User: The target is a YbaB/EbfC family nucleoid-associated protein from Chloroflexota. The site is a stretch of strands and neighbouring helices, and the binder is a nanobody.

Target: MSRQKNKPNKLSKGAGGIKGKFKQIQQLKQMQEEMKKTRSALAKEVVTVVSSEGGVTIEITGDQRVENILISKEFFASVDAKSLEDVLVKSVNEAIEQSQSLAASRLEKLTSGLGLGLS

Starting binder: QVQLVETGGGLVQTGGSLRLSCKASGRTFSLSAMGWFRQAPGKERDFVAKIRWARGETTYADSVKGRFTISRDNASNMVYLLMNNLKPEDTAVYYCAASRYYSPDYYDPSEWDYWGQGTQVTVSS

Predicted starting complex, target first:
């Protein structure tokens, strides 16, 4: 039974070690805060997707919540249930893809502004 | 795909009012937002106001809050900008814009897909 283990808090090595670790912790916390802000903004951001024939419109948030599906009266009158289901599968998957693309774009801007802004 | 045409610009005295109109045509059902930007001589295009097409949520630049009102009429595909208490610094070319995206937090002109030709607003002292 070994009770004697290293105490990392007592292993500070000169002036640069503790200050270096503290600065890295501050930078990590700032990045976490900016990530949280970005995710919160994505939840409020909306993109619109329209099916190729124009009959189905979907609004989806940047965090992949569908907020609205509109099926035009003209399209609804011109299709049966199977055809509508097929169009909806395609349109929902396209909406998810557009939501993921929006999120990726916002994260790329965040990492570009934080990671490469200095020497 | 989407065409935007602004009307209603002109010359007005300080303290006066103007109402700008923007007619959208084409594939307007794909839009999430419409808005207004302005460009003064020698300056970059600045955000003025925007509206979420489906729900009518509005956002304004600080410099125009309380003086300008954006509104929409979905049935006619129109968006309006009512400008009250105009100042000489409001002199600019005003552009209607539309986007597949609506964002309450981002105002960058590069996020907007369609633009009108612009209408001149001149505010004399």
């Amino acid at each position: 039974m070994s009770r004697q283990k290293n105490k990392p808090n007592k292993l500070s090595k000169g002036a640069g070690g503790i200050k270096g670790k503290f600065k890295q912790i501050q930078q990590l916390k700032q990045m976490q805060e900016e990530m949280k802000k970005t995710r919160s903004a994505l939840a409020k951001e909306v993109v619109t997707v329209v099916s190729s024939e124009g009959g189905v419109t979907i609004e989806i948030t940047g965090d992949q919540r569908v907020e609205n599906i509109l099926i035009s009266k003209e399209f609804f009158a011109s299709v049966d249930a199977k055809s509508l289901e097929d169009v909806l599968v395609k349109s929902v998957n396209e909406a998810i893809e557009q939501s993921q693309s929006l999120a990726a774009s916002r994260l790329e801007k965040l990492t570009s502004g934080l990671g490469l802004g200095l020497s | 795909q989407v065409q935007l045409v602004e009307t209603g610009g002109g010359l007005v005295q300080t303290g006066g009012s103007l109402r700008l109109s923007c007619k959208a045509s084409g594939r307007t059902f794909s839009l999430s937002a419409m808005g207004w930007f302005r460009q003064a001589p020698g300056k970059e295009r600045d955000f003025v106001a925007k509206i979420r097409w489906a729900r009518g949520e509005t956002t304004y630049a600080d410099s125009v809050k309380g003086r300008f009102t954006i509104s929409r009429d979905n049935a006619s595909n129109m968006v309006y900008l009512l400008m009250n208490n105009l100042k000489p610094e409001d002199t600019a070319v005003y552009y209607c814009a539309a986007s597949r995206y609506y964002s309450p937090d981002y105002y960058d002109p590069s996020e907007w897909d369609y633009w009108g030709q612009g209408t001149q607003v001149t505010v004399s002292s």

Advisor: All structures and binding outcomes here are computed, not measured. Numbering runs sequentially along each chain, without an antibody scheme.

User: The first step is F29Y, in CDR1, where Phe29 rests on target Val50. Would you expect it to destabilise the complex?

Advisor: No, the complex is predicted to be greatly stabilised, making this the running best. Tyr29 still meets Val50. Binder Tyr106 gains hydrogen bonds to target Glu45 and Arg106 but leaves target Ala41, and binder Glu111 loses its salt bridge to Arg106. The benefit may therefore be indirect.

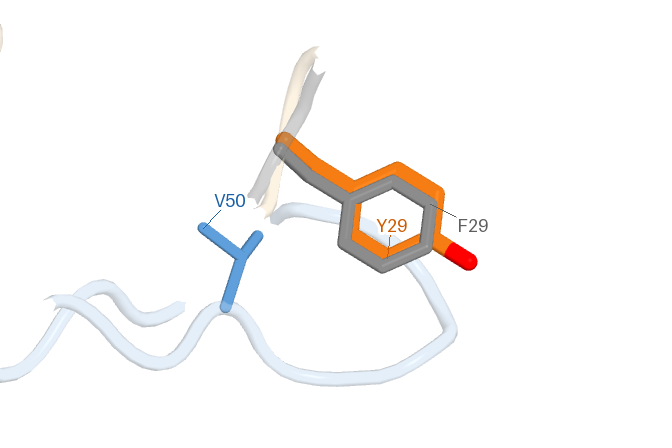
F29Y beside target Val50, with the old side chain gray, the new orange and target residues blue. Each close-up shows one of several predicted models, with close polar atoms joined by dashes; a bond that most other predictions lack is treated as absent in the text.

User: Binder Arg52, in CDR2, forms salt bridges with target Glu59 and Glu67, as CDR3's Asp105 does with target Lys44. How does R52H with D105E stack up against the running best?

Advisor: Far behind in predicted binding. No reliable pose emerges. Histidine is shorter and mostly neutral, and the longer glutamate may pair poorly, but neither edit is isolated.

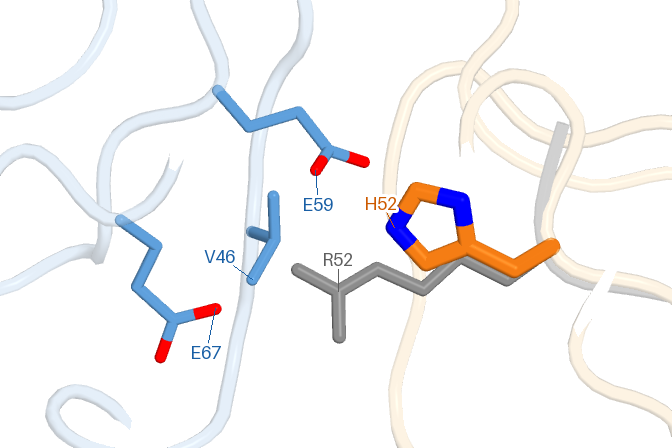
R52H near target Val46, Glu59 and Glu67.

User: In CDR1, Ser30 grazes target Thr48, while Ser32 hydrogen-bonds to its backbone and side chain. Does S30N with S32D bind less well?

Advisor: Yes, it is predicted to bind far less well, with no settled placement. Aspartate cannot donate a hydrogen bond as serine does, a plausible cause, though S30N may contribute.

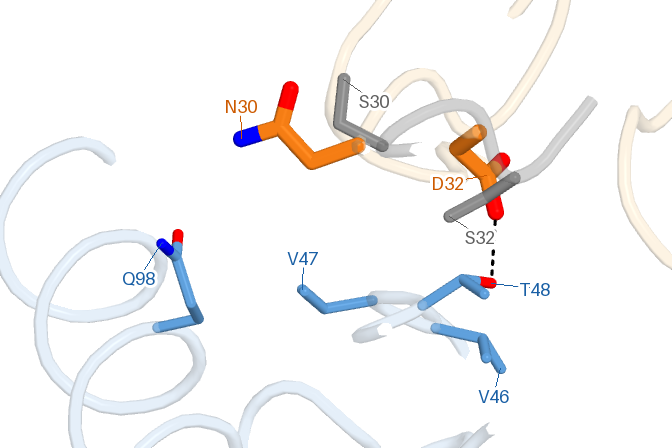
S30N and S32D near target Val46, Val47, Thr48 and Gln98.

User: CDR3's Ser103 lies against target Glu45. Describe how S103V binds compared with the running best.

Advisor: Its modelled binding is much weaker, and its position is uncertain. A branched, nonpolar side chain may fit badly beside that acid.

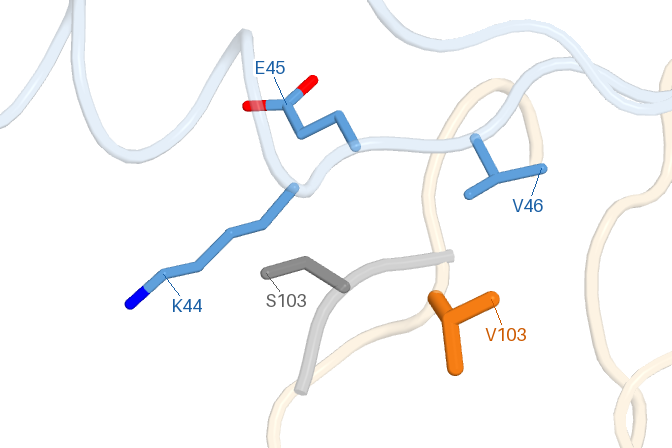
S103V near target Lys44, Glu45 and Val46.

User: CDR3's Tyr101 sits on target Val47 and Leu102. Would you expect Y101L to destabilise the complex?

Advisor: Yes, severe destabilisation is predicted, and no convincing arrangement appears. Leucine is hydrophobic, but probably lacks the ring's reach and broad face for covering this patch.

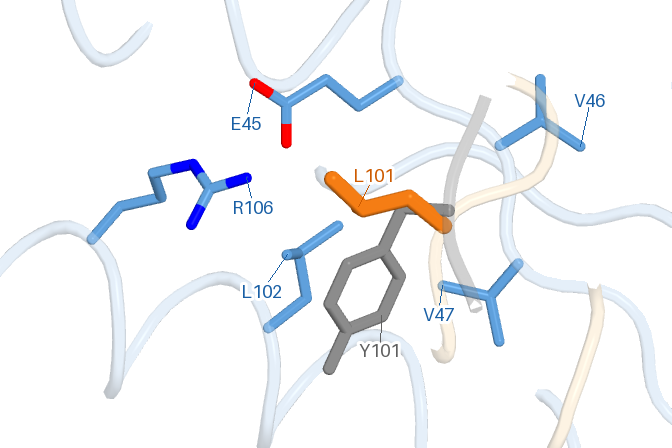
Y101L with target Val47, Leu102 and their neighbours.

User: Back at binder Ser103, against target Glu45, how does S103L stack up?

Advisor: Far behind the running best in the predictions, without a dependable pose. Together with valine, this suggests the position needs something small or polar.

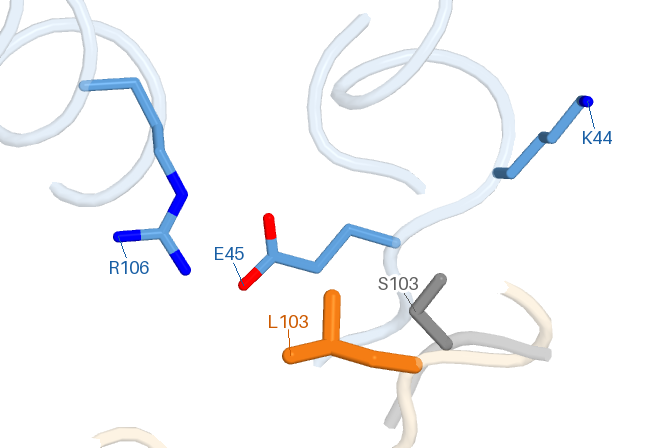
S103L near target Lys44, Glu45 and Arg106.

User: CDR2's Ala54 touches target Glu59. Does A54V bind less well?

Advisor: No, it is predicted to bind better, and joins F29Y in the running best. Val54 keeps the Glu59 contact and reaches target Leu70, so its extra methyl groups probably fill space against the strands.

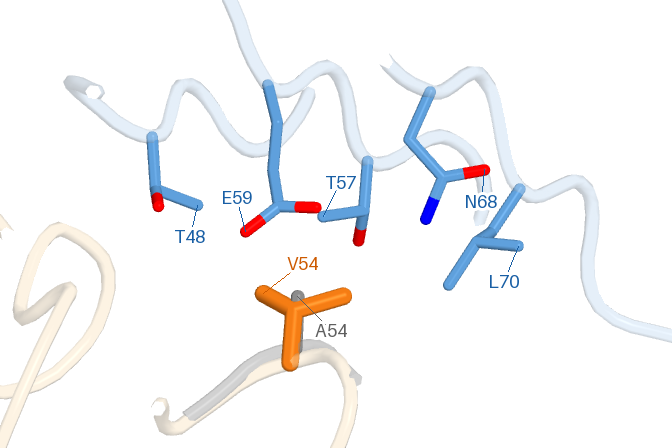
A54V among target Thr48, Thr57, Glu59, Asn68 and Leu70.

User: Binder Ser30 brushes target Thr48, and CDR3's Tyr102 shares a backbone hydrogen bond with target Val46. Describe how S30Y with Y102R binds.

Advisor: Much more weakly than the running best, by prediction, with no clear docking geometry. Added bulk at position 30 or losing the ring at 102 could be responsible.

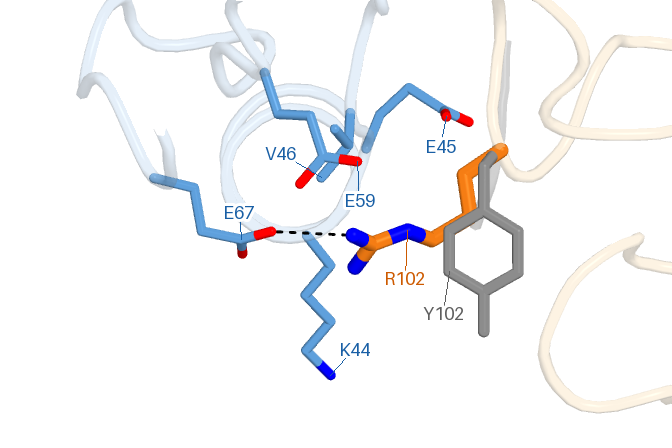
Y102R near target Lys44, Glu45, Val46, Glu59 and Glu67.

User: Would you expect Y101R, replacing the binder ring on target Val47 and Leu102, to destabilise the complex?

Advisor: Yes, the modelled complex is far less stable, and its contacts cannot be trusted. A flexible, charged side chain probably suits this nonpolar patch poorly, and like leucine it has no ring.

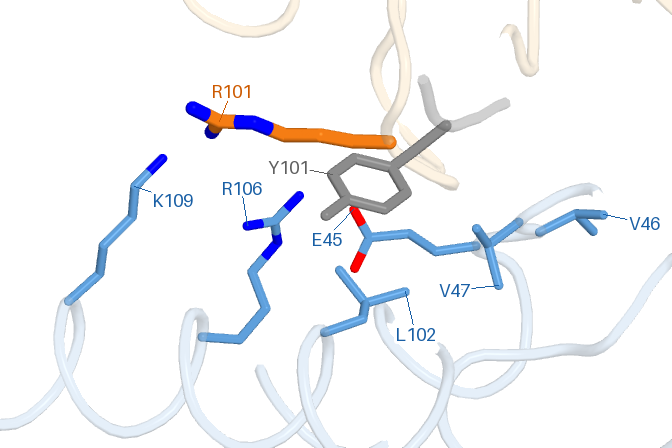
Y101R with target Val47, Leu102, Arg106 and Lys109.

User: How does S32A stack up, given binder Ser32's hydrogen bonds to target Thr48?

Advisor: Far behind the running best on computed binding. Ala32 only skims target Val46 and Thr48, and binder Val54 loses target Leu70. The hydroxyl apparently helps seat the binder.

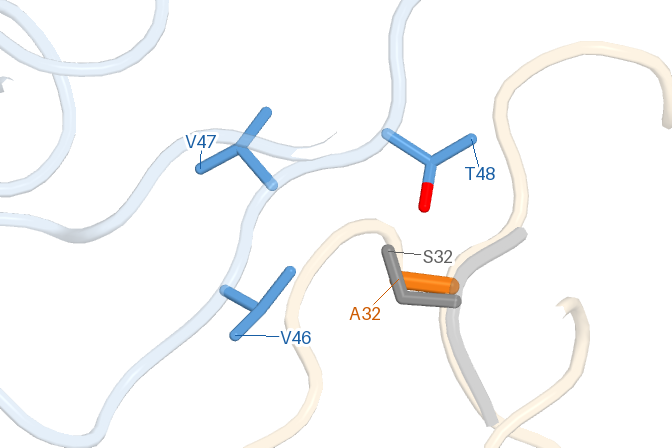
S32A beside target Val46, Val47 and Thr48.

User: Binder Tyr29 now only grazes target Val50, and CDR3's Glu111 has no steady partner. Does Y29F with E111D bind less well?

Advisor: No, predicted binding improves, and both edits enter the running best. Phe29 still grazes Val50, Asp111 has no steady partner either, and binder Tyr106 loses its hydrogen bond to target Arg106. These contacts do not explain the gain, and neither edit can be credited alone.

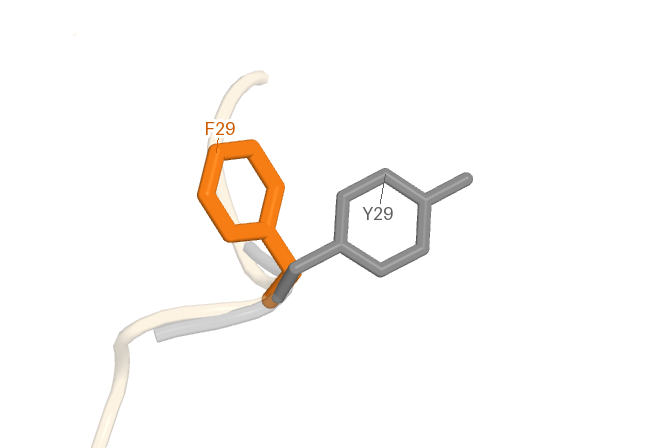
Y29F, with no target residue close enough to draw.

User: Describe how S32N binds, with asparagine replacing the serine bonded to target Thr48.

Advisor: It is predicted to bind much more weakly than the running best. Asn32 keeps the hydrogen bonds and presses against target Val47 and Thr48. Binder Arg55 gains a salt bridge to target Glu59, but binder Val54 loses target Thr57 and Leu70. The larger side chain may nudge CDR2 out of place.

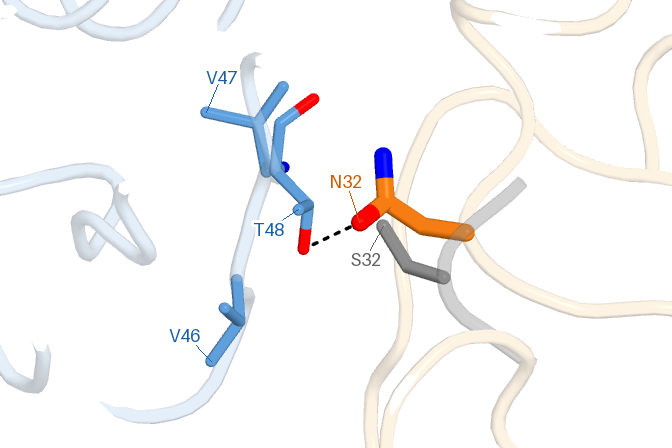
S32N beside target Val46, Val47 and Thr48.

User: In CDR3, Pro104 leans on target Lys44, while Tyr106 touches and hydrogen-bonds to target Glu45. Would you expect P104G with Y106F to destabilise the complex?

Advisor: Yes, a large loss of stability is expected. Gly104 makes no lasting contact, and Phe106 touches Glu45 without the hydrogen bond. A looser loop, the missing hydroxyl or both may be responsible.

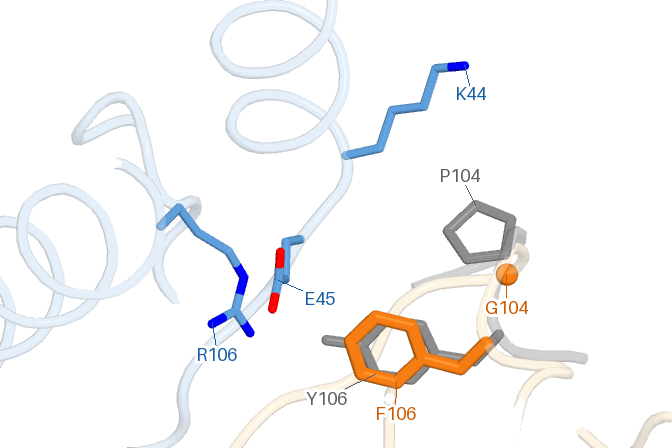
P104G and Y106F near target Lys44, Glu45 and Arg106.

User: How does R52N stack up, replacing the binder arginine paired with target Glu59 and Glu67?

Advisor: Behind the running best in predicted binding. Asn52 hydrogen-bonds to Glu59, binder Arg55 forms a salt bridge with that same acid, and binder Tyr102 settles against target Val46. These apparently cannot replace one positive side chain reaching both acids.

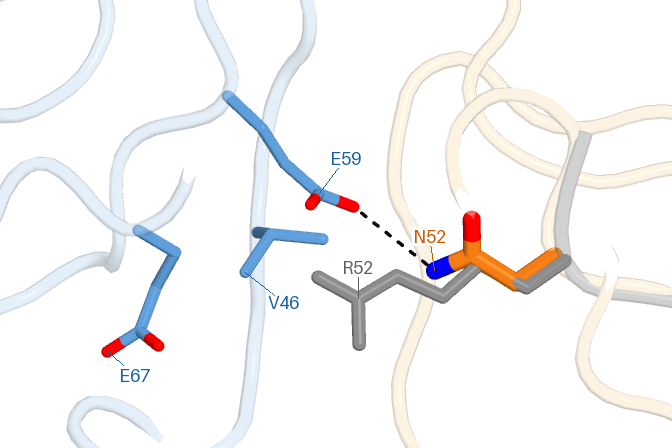
R52N near target Val46, Glu59 and Glu67.

User: Binder Tyr102 bonds to target Val46 backbone to backbone. Does Y102S bind less well?

Advisor: Yes, far less well in the predictions, with no credible pose. The backbone bond alone does not explain this, since serine could make it too. Perhaps the ring supports the loop's shape.

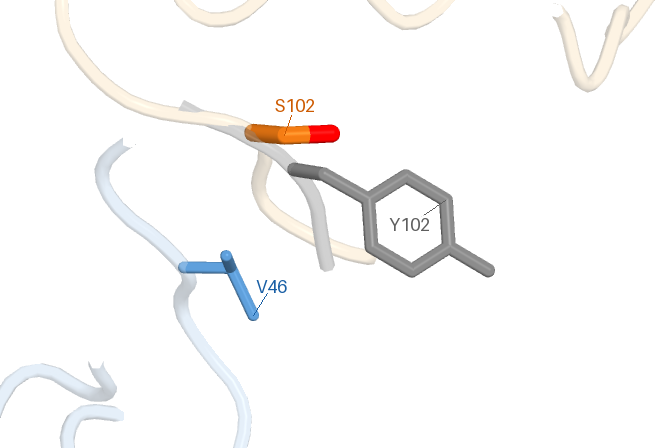
Y102S beside target Val46.

User: Which design is best overall, and what does this target want?

Advisor: The design from step eleven, which differs from the start by A54V and E111D, since position 29 returns to phenylalanine. It is predicted to bind far better than the start, with moderate confidence in its interface.

Final binder: QVQLVETGGGLVQTGGSLRLSCKASGRTFSLSAMGWFRQAPGKERDFVAKIRWVRGETTYADSVKGRFTISRDNASNMVYLLMNNLKPEDTAVYYCAASRYYSPDYYDPSDWDYWGQGTQVTVSS

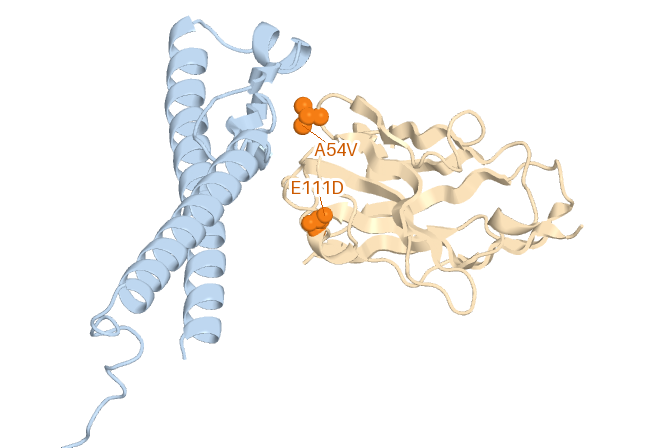
The final complex, with the target pale blue, the binder pale orange, and the A54V and E111D side chains as orange spheres.

The predictions favor a small hydroxyl at binder position 32 for target Thr48, arginine at 52 for target Glu59 and Glu67, and a compact hydrophobic valine at 54 against target Thr48, Thr57, Glu59 and Leu70.

In CDR3, they favor Tyr101's ring over target Val47 and Leu102, Tyr102 with its backbone bonded to target Val46, and a small Ser103 beside target Glu45. Binder Pro104 and Asp105 engage target Lys44, and binder Tyr106 bonds to Glu45, though these positions are edited only in pairs with another change.

They disfavor removing the hydroxyl or adding bulk at binder position 32, losing the charge at 52, replacing the rings at 101 or 102, and putting larger nonpolar side chains at 103.